Engineer: The target is a nuclear receptor domain-containing protein from Protostomia, possibly just one domain of it: QLCVVCGDSSSGLHYGVLSCEACKAFFKRTVQGNIRYVCSSDGKCEITKKARRSCPACRMDKCLTMGMLREGSSL

The starting binder is a nanobody: QVQLQESGGGLVQPGGSLRLSCIASGRTLSTYSMGWFRQVPGKERTFVSGILRRSDTTYYVNSVKGRFTISRDRAKNTVYLQMNSLKPEDTAVYYCAAVDVSGFERYWGQGTQVTVSS

Numbering runs sequentially along each chain, with no antibody scheme. Where is the site?

Analyst: It centers on the target's helical stretch from Met60 to Met66, with helical Thr30 and Val31 nearby. Target loops surround it, carrying Arg36, Gly43, Lys44 and the run from Gly67 to Arg70. Every structure and outcome here is computed, and none is measured in a laboratory.

Engineer: The starting design is the incumbent until something outranks it. What does F104Y in CDR3 do?

Analyst: It ranks about the same, so Phe104 stays. That ring lies against the target's Thr30, Val31, Asn34, Arg36, Met60 and Arg70. Tyrosine keeps part of this packing, reaches Leu64, and hydrogen-bonds to the Ile35 backbone and, through its own backbone, to Arg70. The binder's Val101 loses Leu64, however, so the new polar contacts may simply offset lost packing.

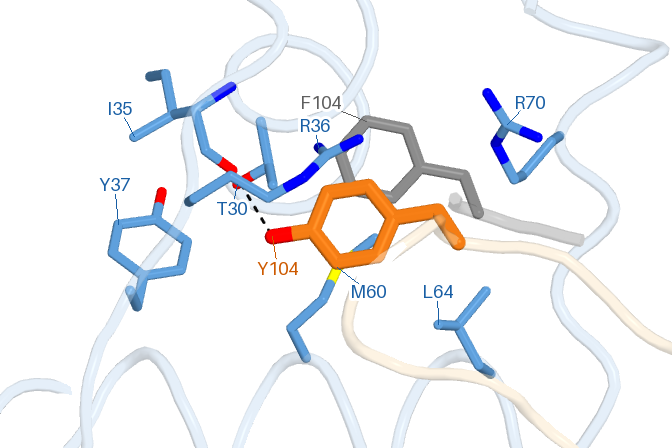
F104Y is shown near target Thr30, Ile35, Arg36 and Met60, with the old side chain gray, the new one orange and target residues blue. Only one of the repeated predictions is pictured each time, with dashes for its possible hydrogen bonds; some don't hold up in repeat predictions, and the text doesn't count them.

Engineer: How about G50R and R54Y in CDR2, with V99S in CDR3?

Analyst: They rank far worse. In the incumbent, Gly50 grazes the target's Thr65, Arg54 rests on its Gly43, and Val99 covers its Leu64 and Thr65. The variant has no reliable placement. Crowding at position 50 or lost hydrophobic surface at 99 could be responsible, but the changes cannot be separated.

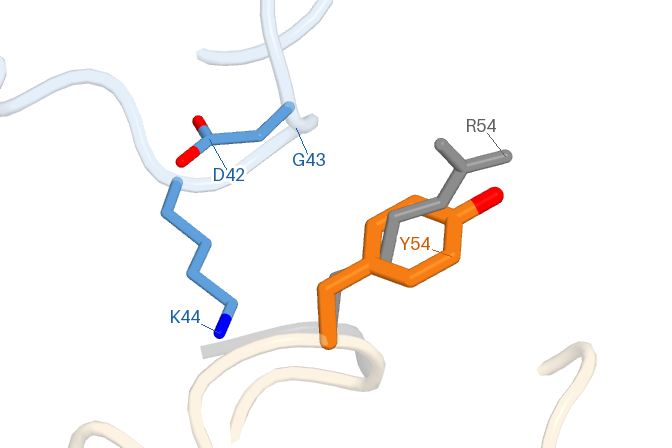
R54Y is shown beside target Asp42, Gly43 and Lys44, with the variant laid onto the earlier pose.

Engineer: And L52F alone, in CDR2?

Analyst: It comes out behind in the prediction. Leucine packs against the target's Thr65, whereas phenylalanine lies against Cys58 and Asp61. The ring apparently gives up a useful contact to sit beside a carboxylate it cannot hydrogen-bond with.

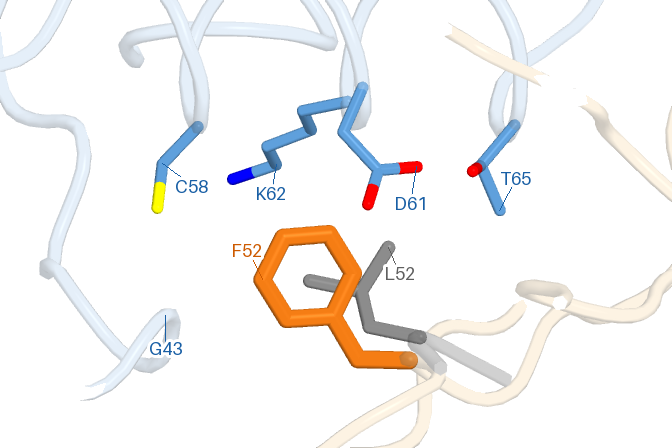
L52F is shown with target Cys58, Asp61 and Thr65.

Engineer: What happens with L52Y, S55T in the same loop, and R106Q in CDR3?

Analyst: The modelled interaction gets much weaker. Tyr52 trades the target's Thr65 for hydrogen bonds to Asp61 and the Gly43 backbone, while the binder's Arg54 loses Gly43. Thr55 touches the target's Lys44 as serine does. Arg106 bonds to the target backbone at Leu64, Gly67 and Met68, and glutamine misses Gly67. These contacts do not readily explain so large a drop.

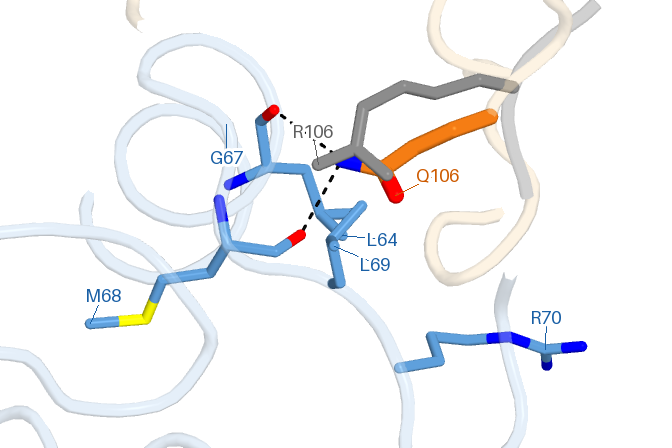
R106Q is shown with target Leu64, Gly67 and Met68.

Engineer: Take S33L in CDR1, together with S55Q and R106F.

Analyst: That is a large predicted loss, and no dependable pose emerges. The incumbent's Ser33 hydrogen-bonds to the target's Asp61, and its Arg106 bonds to target backbone. Leucine and phenylalanine side chains can do neither, which may matter, though a larger residue at 55, beside the target's Lys44, could also contribute.

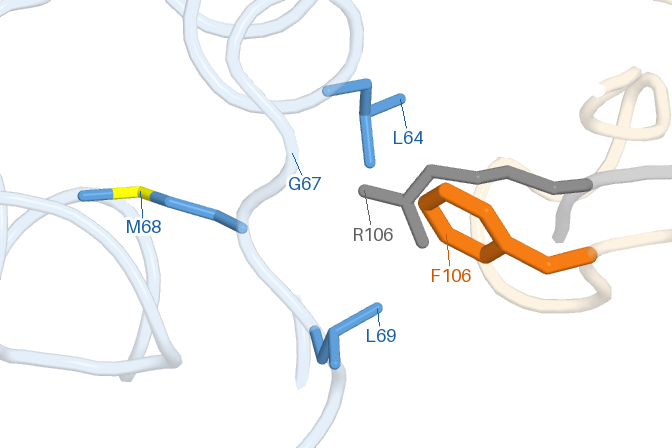
R106F is shown with target Leu64, Gly67, Met68 and Leu69.

Engineer: Where does M34Q in CDR1 land, with V99H and R106V?

Analyst: It ranks worse. Binder position 34 hardly meets the target's Thr65 either way, and His99 keeps valine's contacts with Leu64 and Thr65. Val106 only brushes the target's Leu69, with arginine's hydrogen bonds gone. That is the most visible loss, though this step does not isolate it.

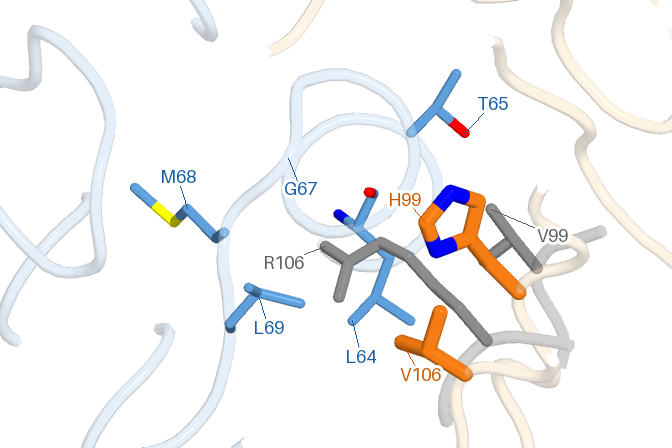
V99H and R106V are shown with target Leu64, Thr65, Gly67 and Leu69.

Engineer: What about R54H, V99Y and R106N?

Analyst: The calculation strongly disfavors them and yields no trustworthy pose. Tyrosine is much bulkier than the valine facing the target's Leu64 and Thr65, and both arginines give way to shorter residues. Crowding and lost reach are plausible causes, but neither is established.

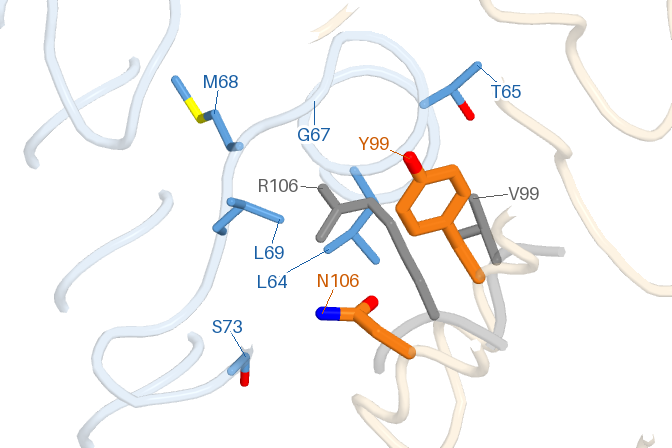
R106N and V99Y are shown with target Leu64, Thr65, Gly67 and Met68.

Engineer: How does L52R fare by itself?

Analyst: It ranks better and becomes the incumbent. Instead of packing on the target's Thr65, arginine forms a salt bridge with Asp61 and a hydrogen bond to the Gly43 backbone. A long, positive side chain suits a carboxylate and a nearby backbone carbonyl, which probably explains the predicted gain.

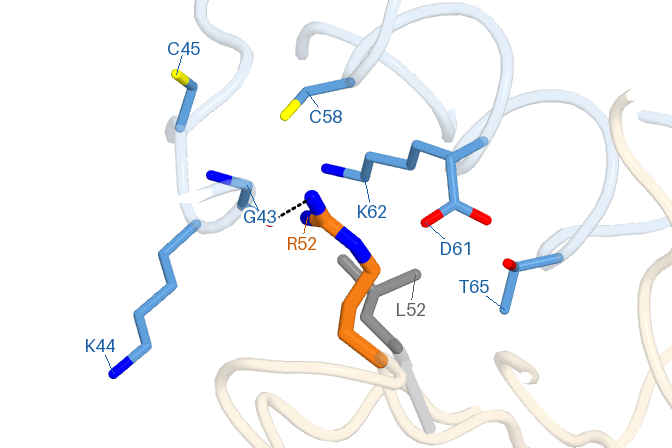
L52R is shown with target Gly43, Asp61 and Thr65.

Engineer: With Arg52 in place, what do S33A, S55D and the CDR3 change G103M do?

Analyst: They come out far behind. Ala33 lacks the hydroxyl that bonds to the target's Asp61. Asp55 still touches the target's Lys44 but forms no salt bridge, and Met103 finds no stable partner where glycine grazes Arg36. The binder's Val101 also loses Asp61, and its Phe104 loses Arg36. The damage is spread out, so no single change takes the blame.

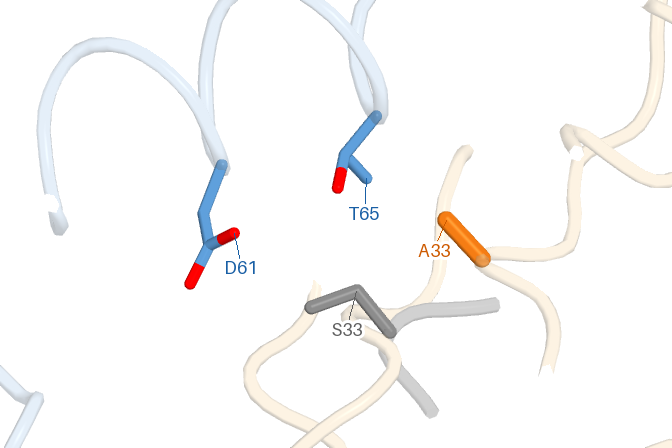
S33A is shown with target Asp61 and Thr65.

Engineer: And S33Y on its own?

Analyst: It ranks far worse. Tyrosine still hydrogen-bonds to the target's Asp61 and packs on Asp61 and Leu64 instead of Thr65, but the binder shifts. Its Arg54 leaves the target's Gly43 and Lys44, and its Val99 leaves Leu64. The likely lesson is that a hydroxyl is not enough here, and the side chain must also be small.

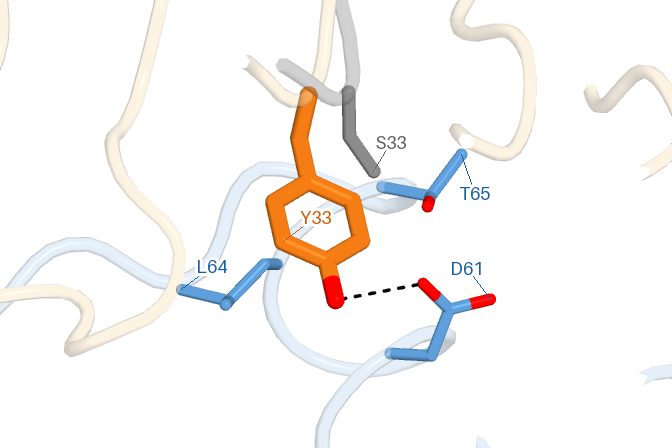
S33Y is shown with target Asp61, Leu64 and Thr65, with the old binder laid onto the new pose.

Engineer: What does V99I give?

Analyst: A predicted loss. Isoleucine touches the same target residues as valine, Leu64 and Thr65, while the binder's Arg54 loses the target's Lys44. The contacts say little about why, though even one added carbon might disturb a snug fit.

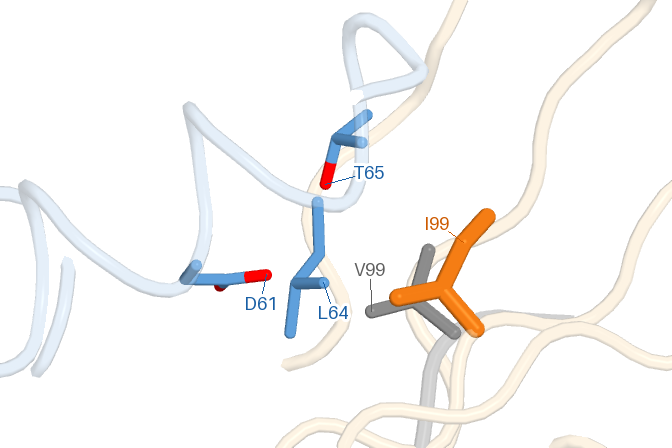
V99I is shown with target Asp61, Leu64 and Thr65.

Engineer: Consider S55N and Y59K in CDR2, plus F104L.

Analyst: The modelled interaction gets far weaker, and the placement becomes uncertain. The incumbent's Tyr59 covers the target's Lys62, Thr65 and Met66, and its Phe104 fills the patch around Val31 and Met60. Both rings go, and the new lysine could repel the target's Lys62. Their separate effects, and that of Asn55, are unknown.

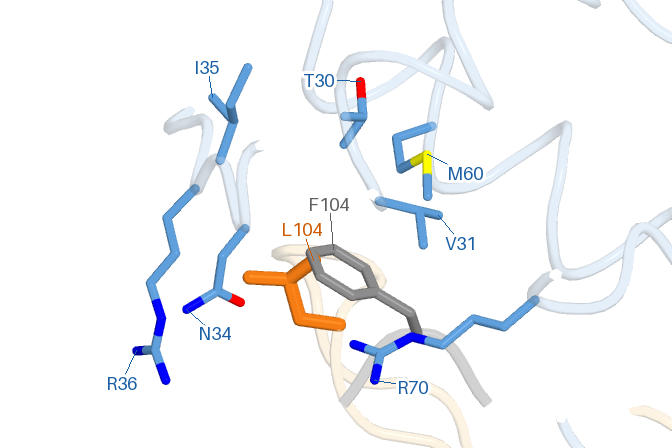
F104L is shown with target Thr30, Val31, Arg36 and Met60.

Engineer: Does the CDR3 charge reversal E105R matter?

Analyst: The ranking is essentially unchanged, and Glu105 stays. It forms a salt bridge with the target's Arg70 in the starting design, but in this incumbent it merely skims Leu64. Arginine reaches the target's Ser74 instead. The position seems peripheral enough to accept either charge.

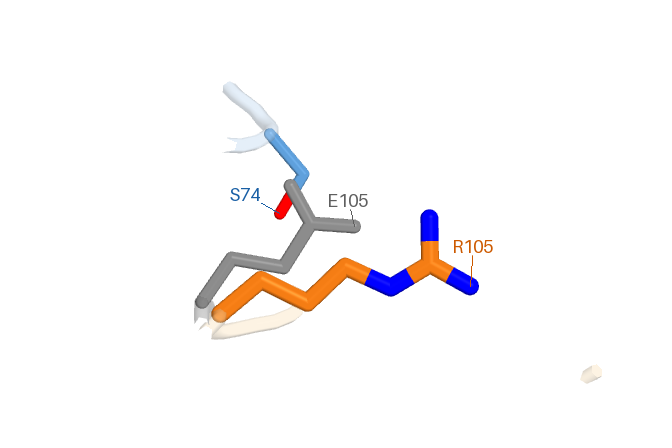
E105R is shown with target Ser74.

Engineer: What comes of S33T, R52N and R106L?

Analyst: A large predicted loss. Thr33 keeps the target's Thr65 but drops the bond to Asp61. Asn52 loses both the salt bridge and the Gly43 bond, and Leu106 swaps backbone hydrogen bonds for packing on the target's Leu69 and Ser73. The binder moves, and its Arg54 pairs with Asp61, which apparently cannot make up for the missing polar anchors.

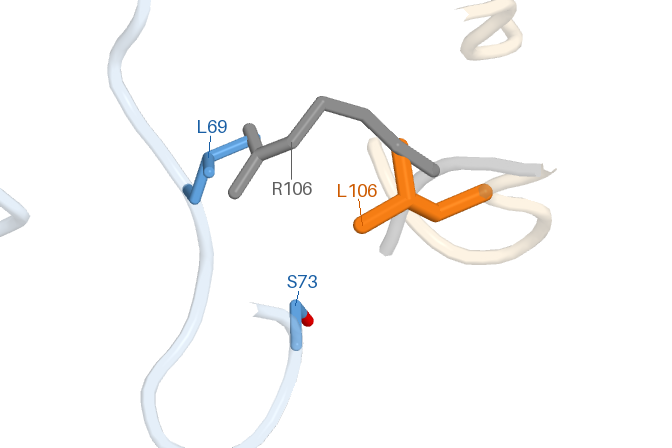
R106L is shown with target Leu69 and Ser73, with the old binder laid onto the new pose.

Engineer: How do R53M in CDR2 and S102T and R106E in CDR3 compare?

Analyst: They are heavily disfavored, with no settled pose. The incumbent's Arg53 sits marginally against the target's Asp61, and its Ser102 bonds through the backbone to the target's Arg36. Glutamate at 106 cannot donate hydrogen bonds to the target's backbone carbonyls as arginine can. That is a reasonable suspect, but only one among these changes.

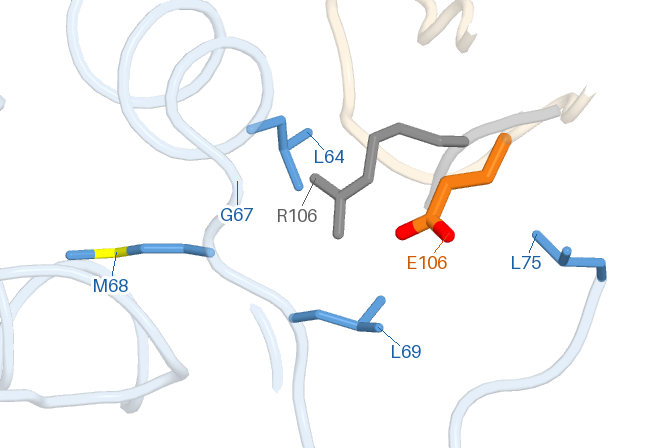
R106E is shown with target Leu64, Gly67 and Met68, with the variant laid onto the earlier pose.

Engineer: And M34F, S102D and R106H?

Analyst: They come out ahead, and all carry into the new incumbent. Phe34, like methionine, scarcely meets the target's Thr65. Asp102 keeps the backbone bond to the target's Arg36 and adds packing there, where its negative charge may help. His106 gives up the bond to the target's Met68, keeps the one to Leu64, and packs on Leu64 and Leu69. Meanwhile the binder's Ser55 gains a bond to the target's Gly43, which Arg54 leaves. The credit belongs to the combination.

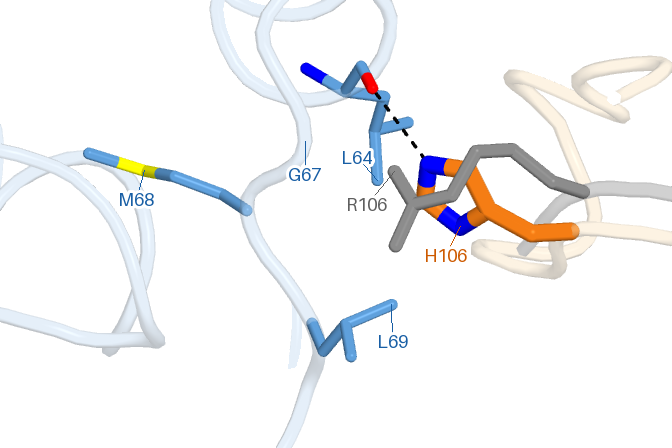
R106H is shown with target Leu64, Gly67, Met68 and Leu69.

Engineer: What about R52L, S55G and T57V, all in CDR2?

Analyst: The modelled interaction gets stronger, and this set is kept. Leu52 gives up arginine's salt bridge and hydrogen bond and packs on the target's Asp61 and Thr65. Gly55 loses serine's contacts, but Val57 now packs on the target's Lys44, which threonine only grazes. The binder's Arg53 loses a salt bridge to Asp61, while its Arg54 gains bonds to the target backbone at Cys39 and Ser41. Glycine's flexibility may let the loop resettle, so the value of arginine at 52 seems to depend on its neighbors.

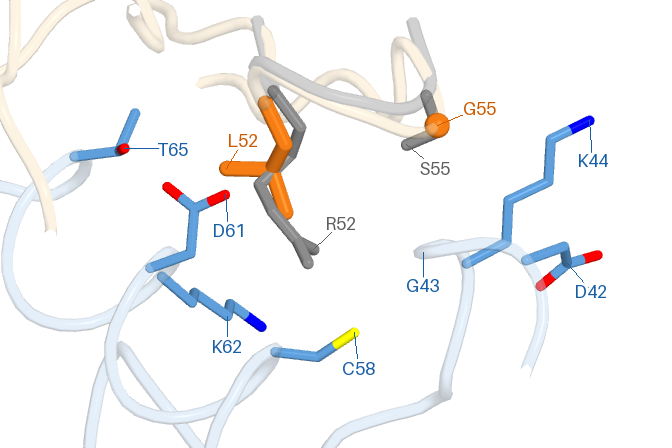
R52L and S55G are shown with target Gly43, Lys44, Asp61 and Thr65.

Engineer: Which design is best overall?

Analyst: That incumbent, which ranks far better than the start and has a confidently predicted interface. It carries M34F, S55G, T57V, S102D and R106H, with leucine back at 52: QVQLQESGGGLVQPGGSLRLSCIASGRTLSTYSFGWFRQVPGKERTFVSGILRRGDVTYYVNSVKGRFTISRDRAKNTVYLQMNSLKPEDTAVYYCAAVDVDGFEHYWGQGTQVTVSS

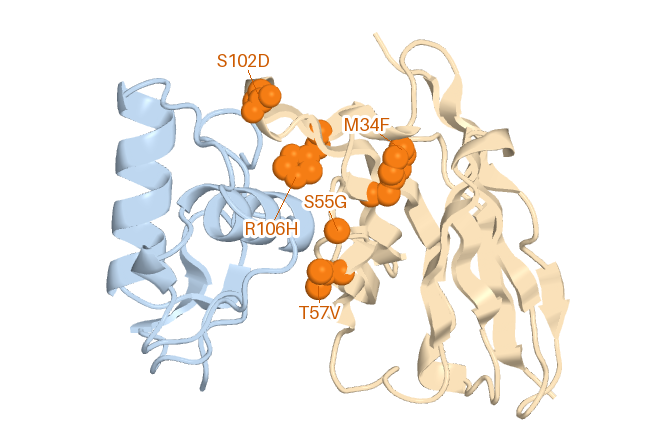
The whole final complex is shown with the target pale blue, the binder pale orange and side chains that differ from the start as orange spheres.

Engineer: So what does this target want from a binder?

Analyst: The predictions favor a close fit along its central helix. That means a small hydrogen-bonding serine at binder position 33 facing the target's Asp61, and compact valines at 99 and 101 against its Leu64. The binder's Phe37, Phe47 and Tyr59 cover the target's Met66, although these are never tested singly.

In CDR3, they favor an aromatic ring at 104 over the target's Val31 and Met60 patch, and the best design has Asp102 against the target's Arg36. At 106 they retain a hydrogen-bond donor, arginine or histidine, for the target's Leu64 backbone, though the glutamine variant shows that this bond is no guarantee. In CDR2, they favor either Arg52 pairing with the target's Asp61 or, better, Leu52 with Gly55 and Val57, where Arg54 bonds to the target loop.

They disfavor bulk at 33, even modest enlargement at 99, and phenylalanine at 52. Combinations that remove the Ser33 hydrogen bond, or put a hydrophobic or acidic residue at 106, also rank worse, with the blame there shared among several changes.